# Design review: a minibinder against a Lokiarchaeota DUF3368 protein

The surface covered by this binder lay on a DUF3368 domain-containing protein from Candidatus Lokiarchaeota. It comprised a loop rich in aromatic residues and prolines, and a neighboring helix bearing both polar and hydrophobic side chains.

Target sequence: MVISNSSPLIQLTRLGKINYLFKLVKHINIPKAVYDEVVVKGKLKNYSEAFTIESFIKEEKIVVTNLNSFDESFYPPLSRGELEALELAKQKNELLLIDEKKARNLAQILQIEHQTTIATIFEFLISKNIDFSEYKSNLKNYAENSWVSADVIQEYIEKGEDYGR

Starting binder, 72 residues: DEFLRFLKAEARSADVRRLLRAYDRDENGEISARELRRQLLSLVGMSEDDPDAERFLAWAVYFYLEEEDRRQ

The predicted pose of the binder on its target:
Amino acid sequence: MVISNSSPLIQLTRLGKINYLFKLVKHINIPKAVYDEVVVKGKLKNYSEAFTIESFIKEEKIVVTNLNSFDESFYPPLSRGELEALELAKQKNELLLIDEKKARNLAQILQIEHQTTIATIFEFLISKNIDFSEYKSNLKNYAENSWVSADVIQEYIEKGEDYGR
Amino acid sequence: DEFLRFLKAEARSADVRRLLRAYDRDENGEISARELRRQLLSLVGMSEDDPDAERFLAWAVYFYLEEEDRRQ
Repeated sequence: MVISNSSPLIQLTRLGKINYLFKLVKHINIPKAVYDEVVVKGKLKNYSEAFTIESFIKEEKIVVTNLNSFDESFYPPLSRGELEALELAKQKNELLLIDEKKARNLAQILQIEHQTTIATIFEFLISKNIDFSEYKSNLKNYAENSWVSADVIQEYIEKGEDYGR
Repeated sequence: DEFLRFLKAEARSADVRRLLRAYDRDENGEISARELRRQLLSLVGMSEDDPDAERFLAWAVYFYLEEEDRRQ
């Protein structure tokens, strides 16, 4: 099981690649604040991924968790989604999918296991759900639809080459 | 709360900031996150078992990242 923040959830859904993640995990868990941001607000803005993510929730492939009361003063100022994602990952002791720099650095110092969207795409290659040709196509598509730097994209192309076919 | 205020002041200290900057600029990856945690806690006399250790660490990283954003 993995916990996801808004960005990895949105990006993998927009790429049409979230189904590979479902093959690797029993289900994706998201906090209520991420659900509110991605589904509730996304539907109001008529974003197609919001409806797709809602259907995965109805199919129980994505589970929404409403956190019990916890000491919020434990955390420095974060967005509500980031705060709840970090806390949920901490409580469940599960991998957190996140892309934002501050959230990643906090996860690292707090010893919360985490990875980015692009690292998750690399996992699809490692798990042999996609071959190298499809992997490169996914990276190019991701680069076109995100703010990830060209240096990071090139790094992951090289990681795929080093892994082999 | 007085203790939280004290803890945040320690998290902002020059020694803490210098250590975080060294870690941030460690291009060779010679400093692990575990070693960073140990060194940060040592600066303020805490062990990993201290109930305030995790809170101190979170605020130290946050203040550092906020300051680095302002410099840009």

Binder helix 4 lay against the target's F74–P77 loop and the helix carrying K102, N105 and I109, while binder helix 3 met the target around Q108–Q111. All structures and binding effects here were computed, not measured, and may be mistaken.

Each candidate was made from and compared with the reference, the best design up to that point. All edits were to the binder.

## The K102 edge and binder helix 2

The first candidate, E66→K, ranked far lower than the starting reference. E66 on helix 4 had formed a salt bridge with target K102, whereas the lysine found no lasting partner. The reversal probably replaced attraction with repulsion between like charges.

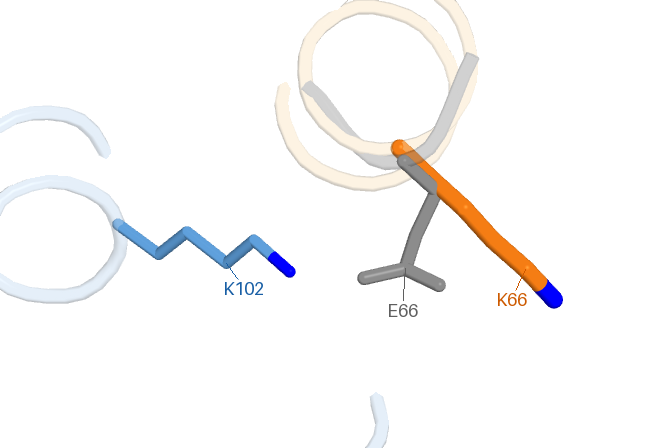
E66→K beside target K102, with the old side chain in gray, the new one in orange and the target in blue. Only one of the repeated predictions is pictured each time, with dashes for its possible hydrogen bonds; the discussion ignores those that don't recur across predictions.

R18→A left the ranking about where it was. Neither side chain at this helix 2 position kept contact with the target, and the edit was not retained.

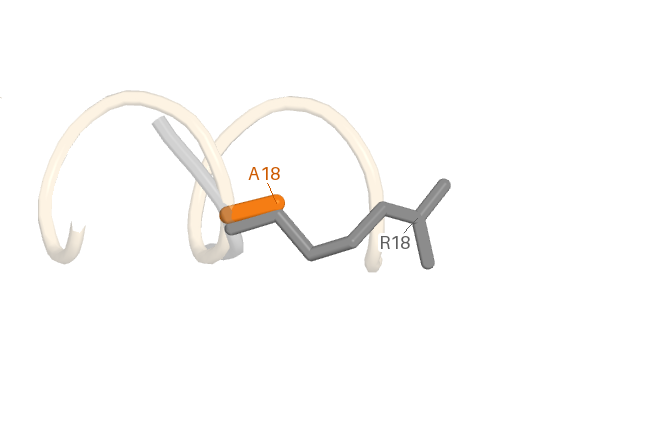
R18→A, with no target residue near enough to be drawn.

Together, L65→V and D69→T on helix 4 were strongly disfavored by the calculation. Valine still lay against target K102 and N105, as leucine had, but threonine lost the aspartate's salt bridge to K102. The missing charge was a plausible cause, although the shorter side chain at 65 could also have contributed.

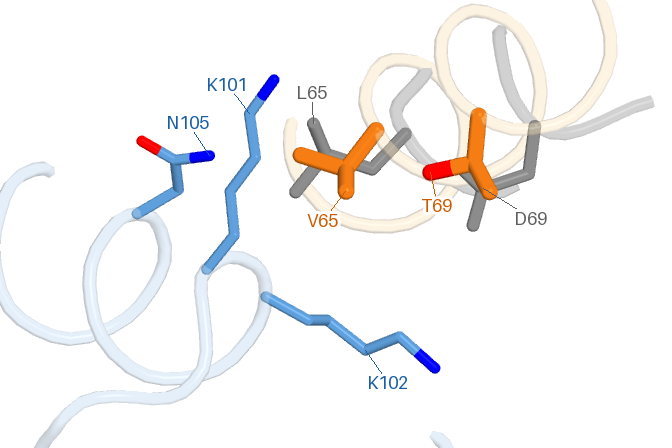
L65→V and D69→T with target K101, K102 and N105.

## Binder helix 3 against target I109

L36→T was expected to hurt binding severely. The leucine had rested against target I109, which the smaller, more polar threonine only grazed. This suggested that the position needed a hydrophobic side chain with enough reach.

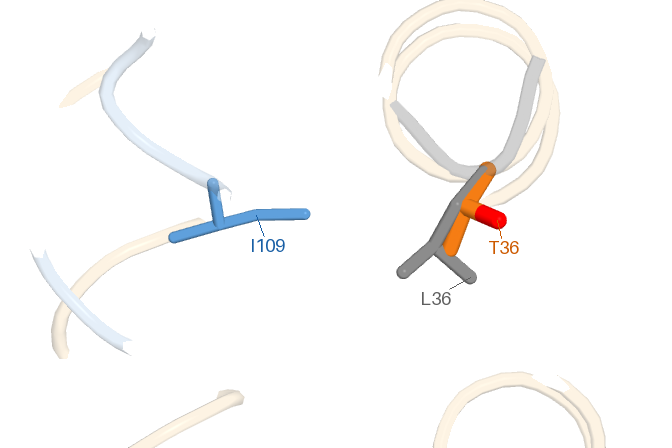
L36→T with target I109.

A candidate combining L36→A and L40→P ranked lower. Alanine scarcely reached target I109, and proline gave up the faint contact L40 had made with it, although binder E54 gained a salt bridge to target K90. Proline may also have strained helix 3. The contacts did not explain why this pair cost less than threonine at 36 alone.

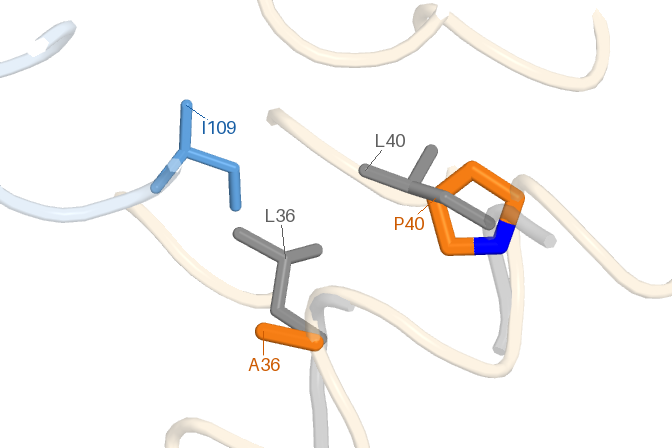
L36→A and L40→P with target I109.

The calculation heavily disfavored R37→E. Arginine had hydrogen-bonded to the backbone of target I109 and lain along I109 and Q111; with glutamate, the binder could not be placed reliably. Backbone carbonyls exposed at a helix end generally suit a positive hydrogen-bond donor, which may explain why an acid fared badly.

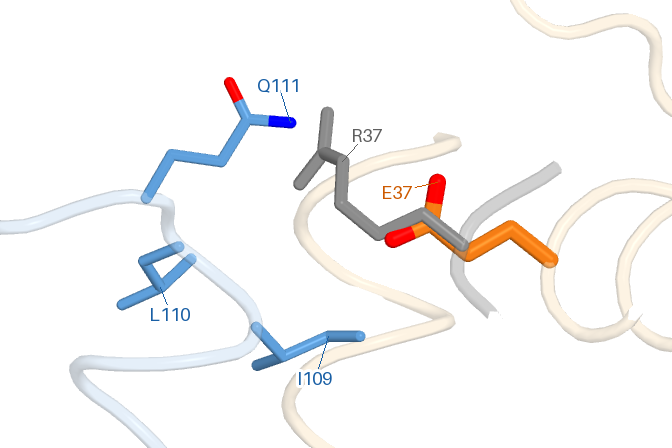
R37→E with target I109, L110 and Q111.

R37→H also ranked far lower, again leaving the binding arrangement uncertain. Histidine can donate a hydrogen bond, but it is shorter than arginine and mostly neutral, so reach and charge may both have mattered. The starting design remained the reference.

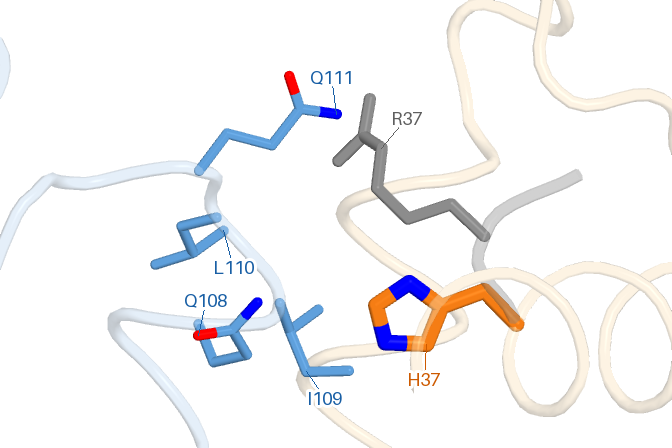
R37→H with target Q108, I109, L110 and Q111.

## Binder helix 4 along the target loop and K102

The pairing of A22→E and A58→V ranked higher and became the reference. Position 22 on helix 2 made no persistent target contact before or after. On helix 4, valine kept alanine's contacts with target P76 and L110 and also reached F74. Binder W59 gained a hydrogen bond to the F74 backbone, and binder E54 a salt bridge to target K90. Better filling of a hydrophobic patch was the likely explanation, though neither edit was tried alone.

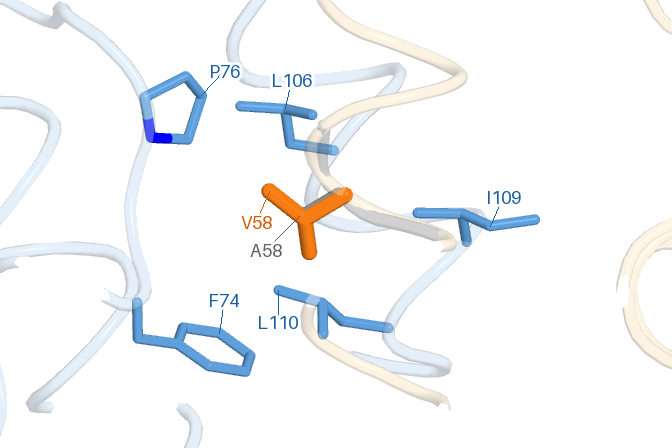
A58→V among target F74, P76, L106, I109 and L110.

R34→I with E66→D made no appreciable difference and was not carried forward. Position 34 on helix 3 only brushed target Q111 in either form, and aspartate at 66 preserved the salt bridge to target K102.

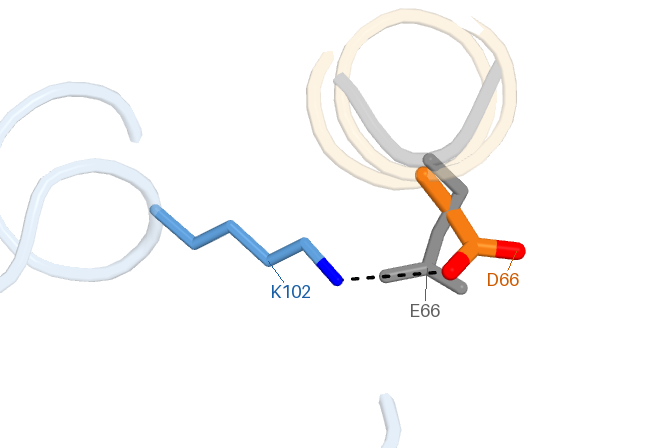
E66→D with target K102.

Combining R37→Y with Y62→M was expected to hurt greatly. In the reference, R37 had hydrogen-bonded to target Q111 and the I109 backbone, while Y62 had lain against target P76, P77 and K102. No dependable model of the new complex emerged. Losing arginine could have sufficed, given the earlier edits at 37, so the effect of removing the aromatic ring beside the prolines stayed unknown.

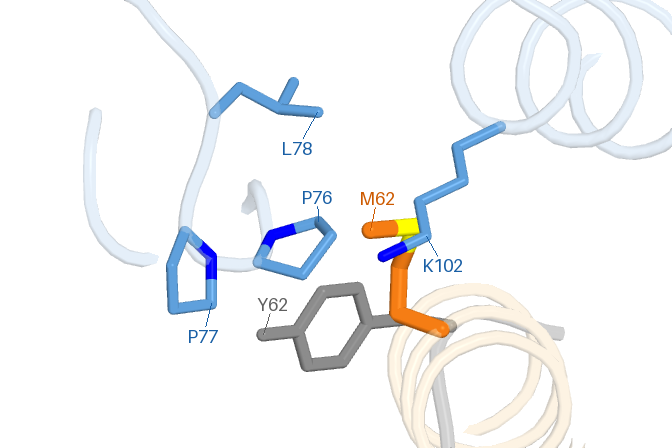
Y62→M with target P76, P77, L78 and K102.

On its own, E66→D ranked about level with the reference, which kept its glutamate. Either acid paired with target K102. Set beside the lysine result, this implied that charge mattered more than length at 66.

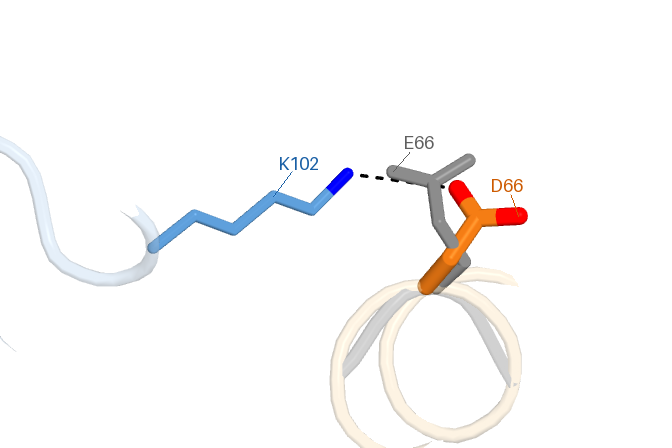
E66→D next to target K102.

## The target helix end at Q108–Q111

The candidate carrying A33→Y and R37→A was disfavored by the calculation. Tyrosine extended position 33's contact from target Q108 to I109. However, alanine at 37 lost the arginine's hydrogen bonds and hardly met I109, and binder L36 lost its packing there too. The added aromatic contact apparently did not offset these losses, and the bulky ring may have contributed to them.

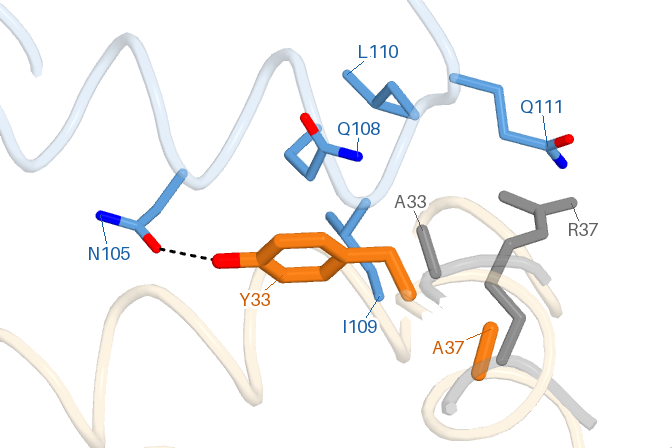
A33→Y and R37→A with target N105 and Q108–Q111.

A33→V was expected to help, and this candidate became the reference. Like alanine, valine sat against target Q108, while binder R37 lost its hydrogen bond to target Q111 but kept the one to the I109 backbone. A modestly larger nonpolar group may have fitted Q108 more closely, though the contacts alone did not account for the gain.

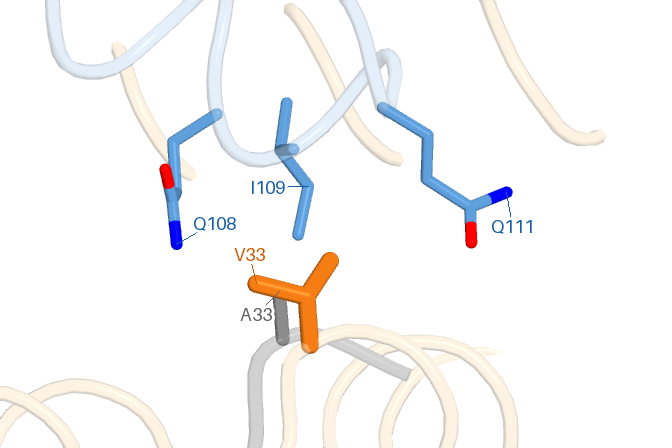
A33→V with target Q108, I109 and Q111.

With L40→W, the design ranked far lower. Leucine had only skimmed target I109, and tryptophan made no sustained target contact. On helix 4, binder R55 also lost its salt bridge to target D71. The large ring may have disturbed how the binder's own helices fitted together.

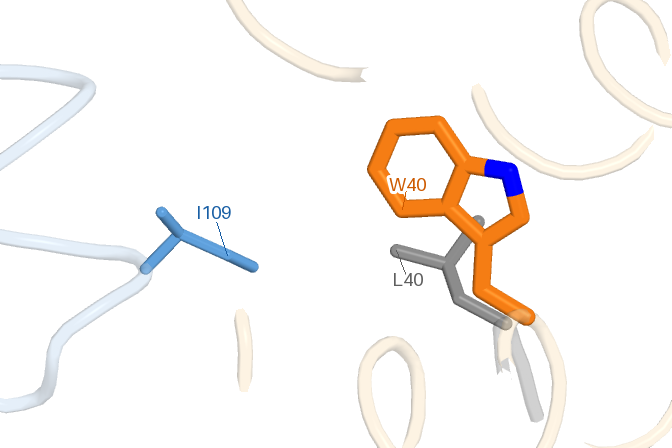
L40→W with target I109.

## Around target K90, I109 and L110

Shortening an acid on helix 4, E54→D, left the ranking essentially unchanged. Aspartate stayed against target F74 and L110 but lacked the salt bridge to K90, suggesting that this ion pair contributed little. The reference kept E54.

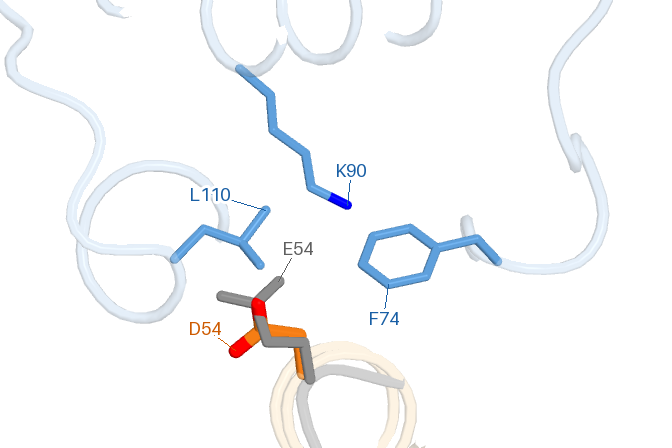
E54→D with target F74, K90 and L110.

L36→H ranked lower. Histidine lost leucine's contact with target I109, and the interface shifted: binder R37 lost its hydrogen bond to the I109 backbone, and target Q108 lost both its packing with binder V33 and a hydrogen bond with binder Y23. New contacts from binder E27, N28 and E30 to target K101 or R104 apparently did not compensate. The result again pointed to a need for a sizeable nonpolar side chain at 36.

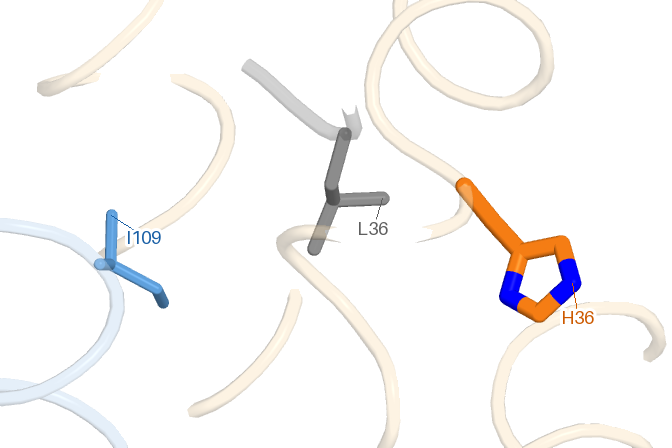
L36→H with target I109.

The calculation had no clear preference between R34→A plus E54→D and the reference, which stayed in place. Position 34 remained at the fringe of target Q111, and D54 kept its contacts with target F74 and L110 without the K90 bridge. Binder R37 regained its hydrogen bond to Q111, with no evident net benefit.

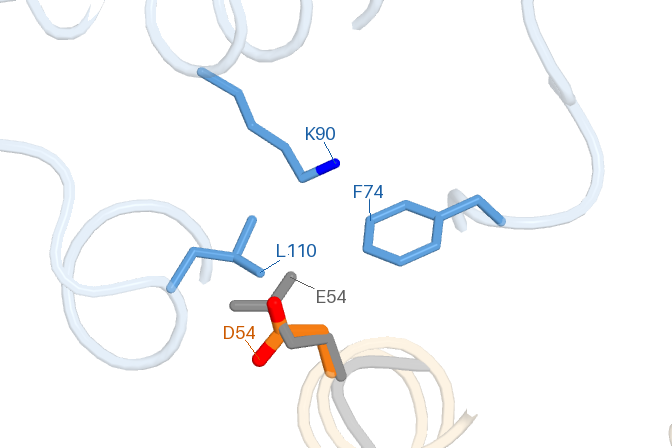
E54→D beside target F74, K90 and L110.

R5→A with E54→D likewise ranked about the same and was not adopted. Position 5 on helix 1 had no stable target contact in either form, and aspartate again kept the packing while losing the bridge to target K90.

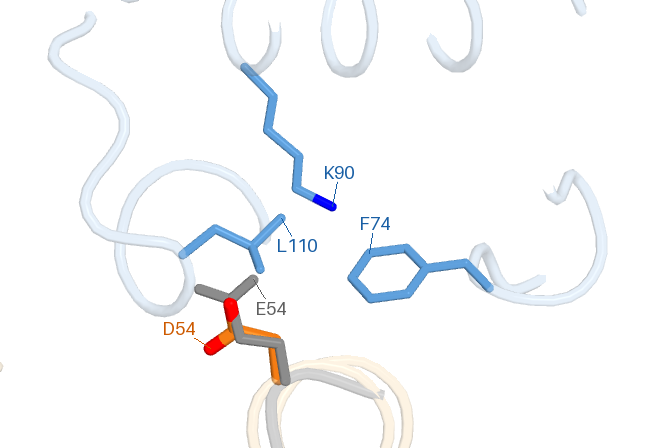
E54→D near target F74, K90 and L110.

## The interface as a whole

The best design carried A22→E, A33→V and A58→V. It ranked far higher than the start, and its interface was predicted with confidence.

Final sequence: DEFLRFLKAEARSADVRRLLREYDRDENGEISVRELRRQLLSLVGMSEDDPDAERFLVWAVYFYLEEEDRRQ

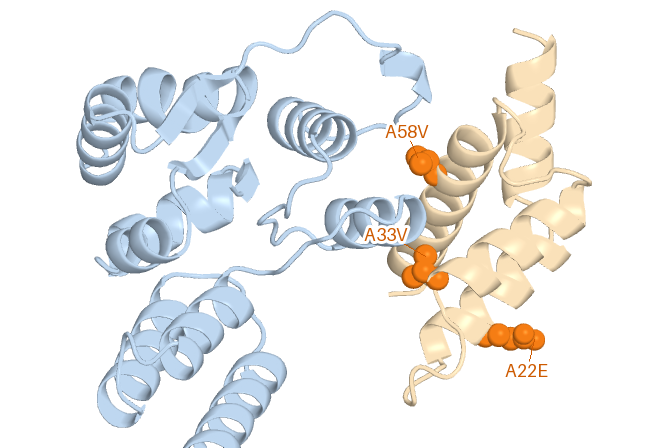
The final complex, with the target in pale blue, the binder in pale orange and the side chains that differ from the start as orange spheres.

The predictions favored a binder that covered target F74, P76, I109 and L110 with nonpolar side chains. This meant leucine at binder position 36 and probably valine at 58, with valine also preferred to alanine at 33, against target Q108. Binder R55, L57, W59, V61, Y62 and L65 supplied much of the remaining modelled interface, but none was edited alone.

Among polar contacts, the predictions favored arginine at 37, bonded to the target I109 backbone, and either acid at 66, facing target K102. An acid at 69 probably helped too. Positions 5, 18 and 34 tolerated the edits tried, and 54 accepted either acid. The calculation argued against replacing R37, putting a positive charge at 66, using small or polar residues at 36, and placing tryptophan, or possibly proline, at 40.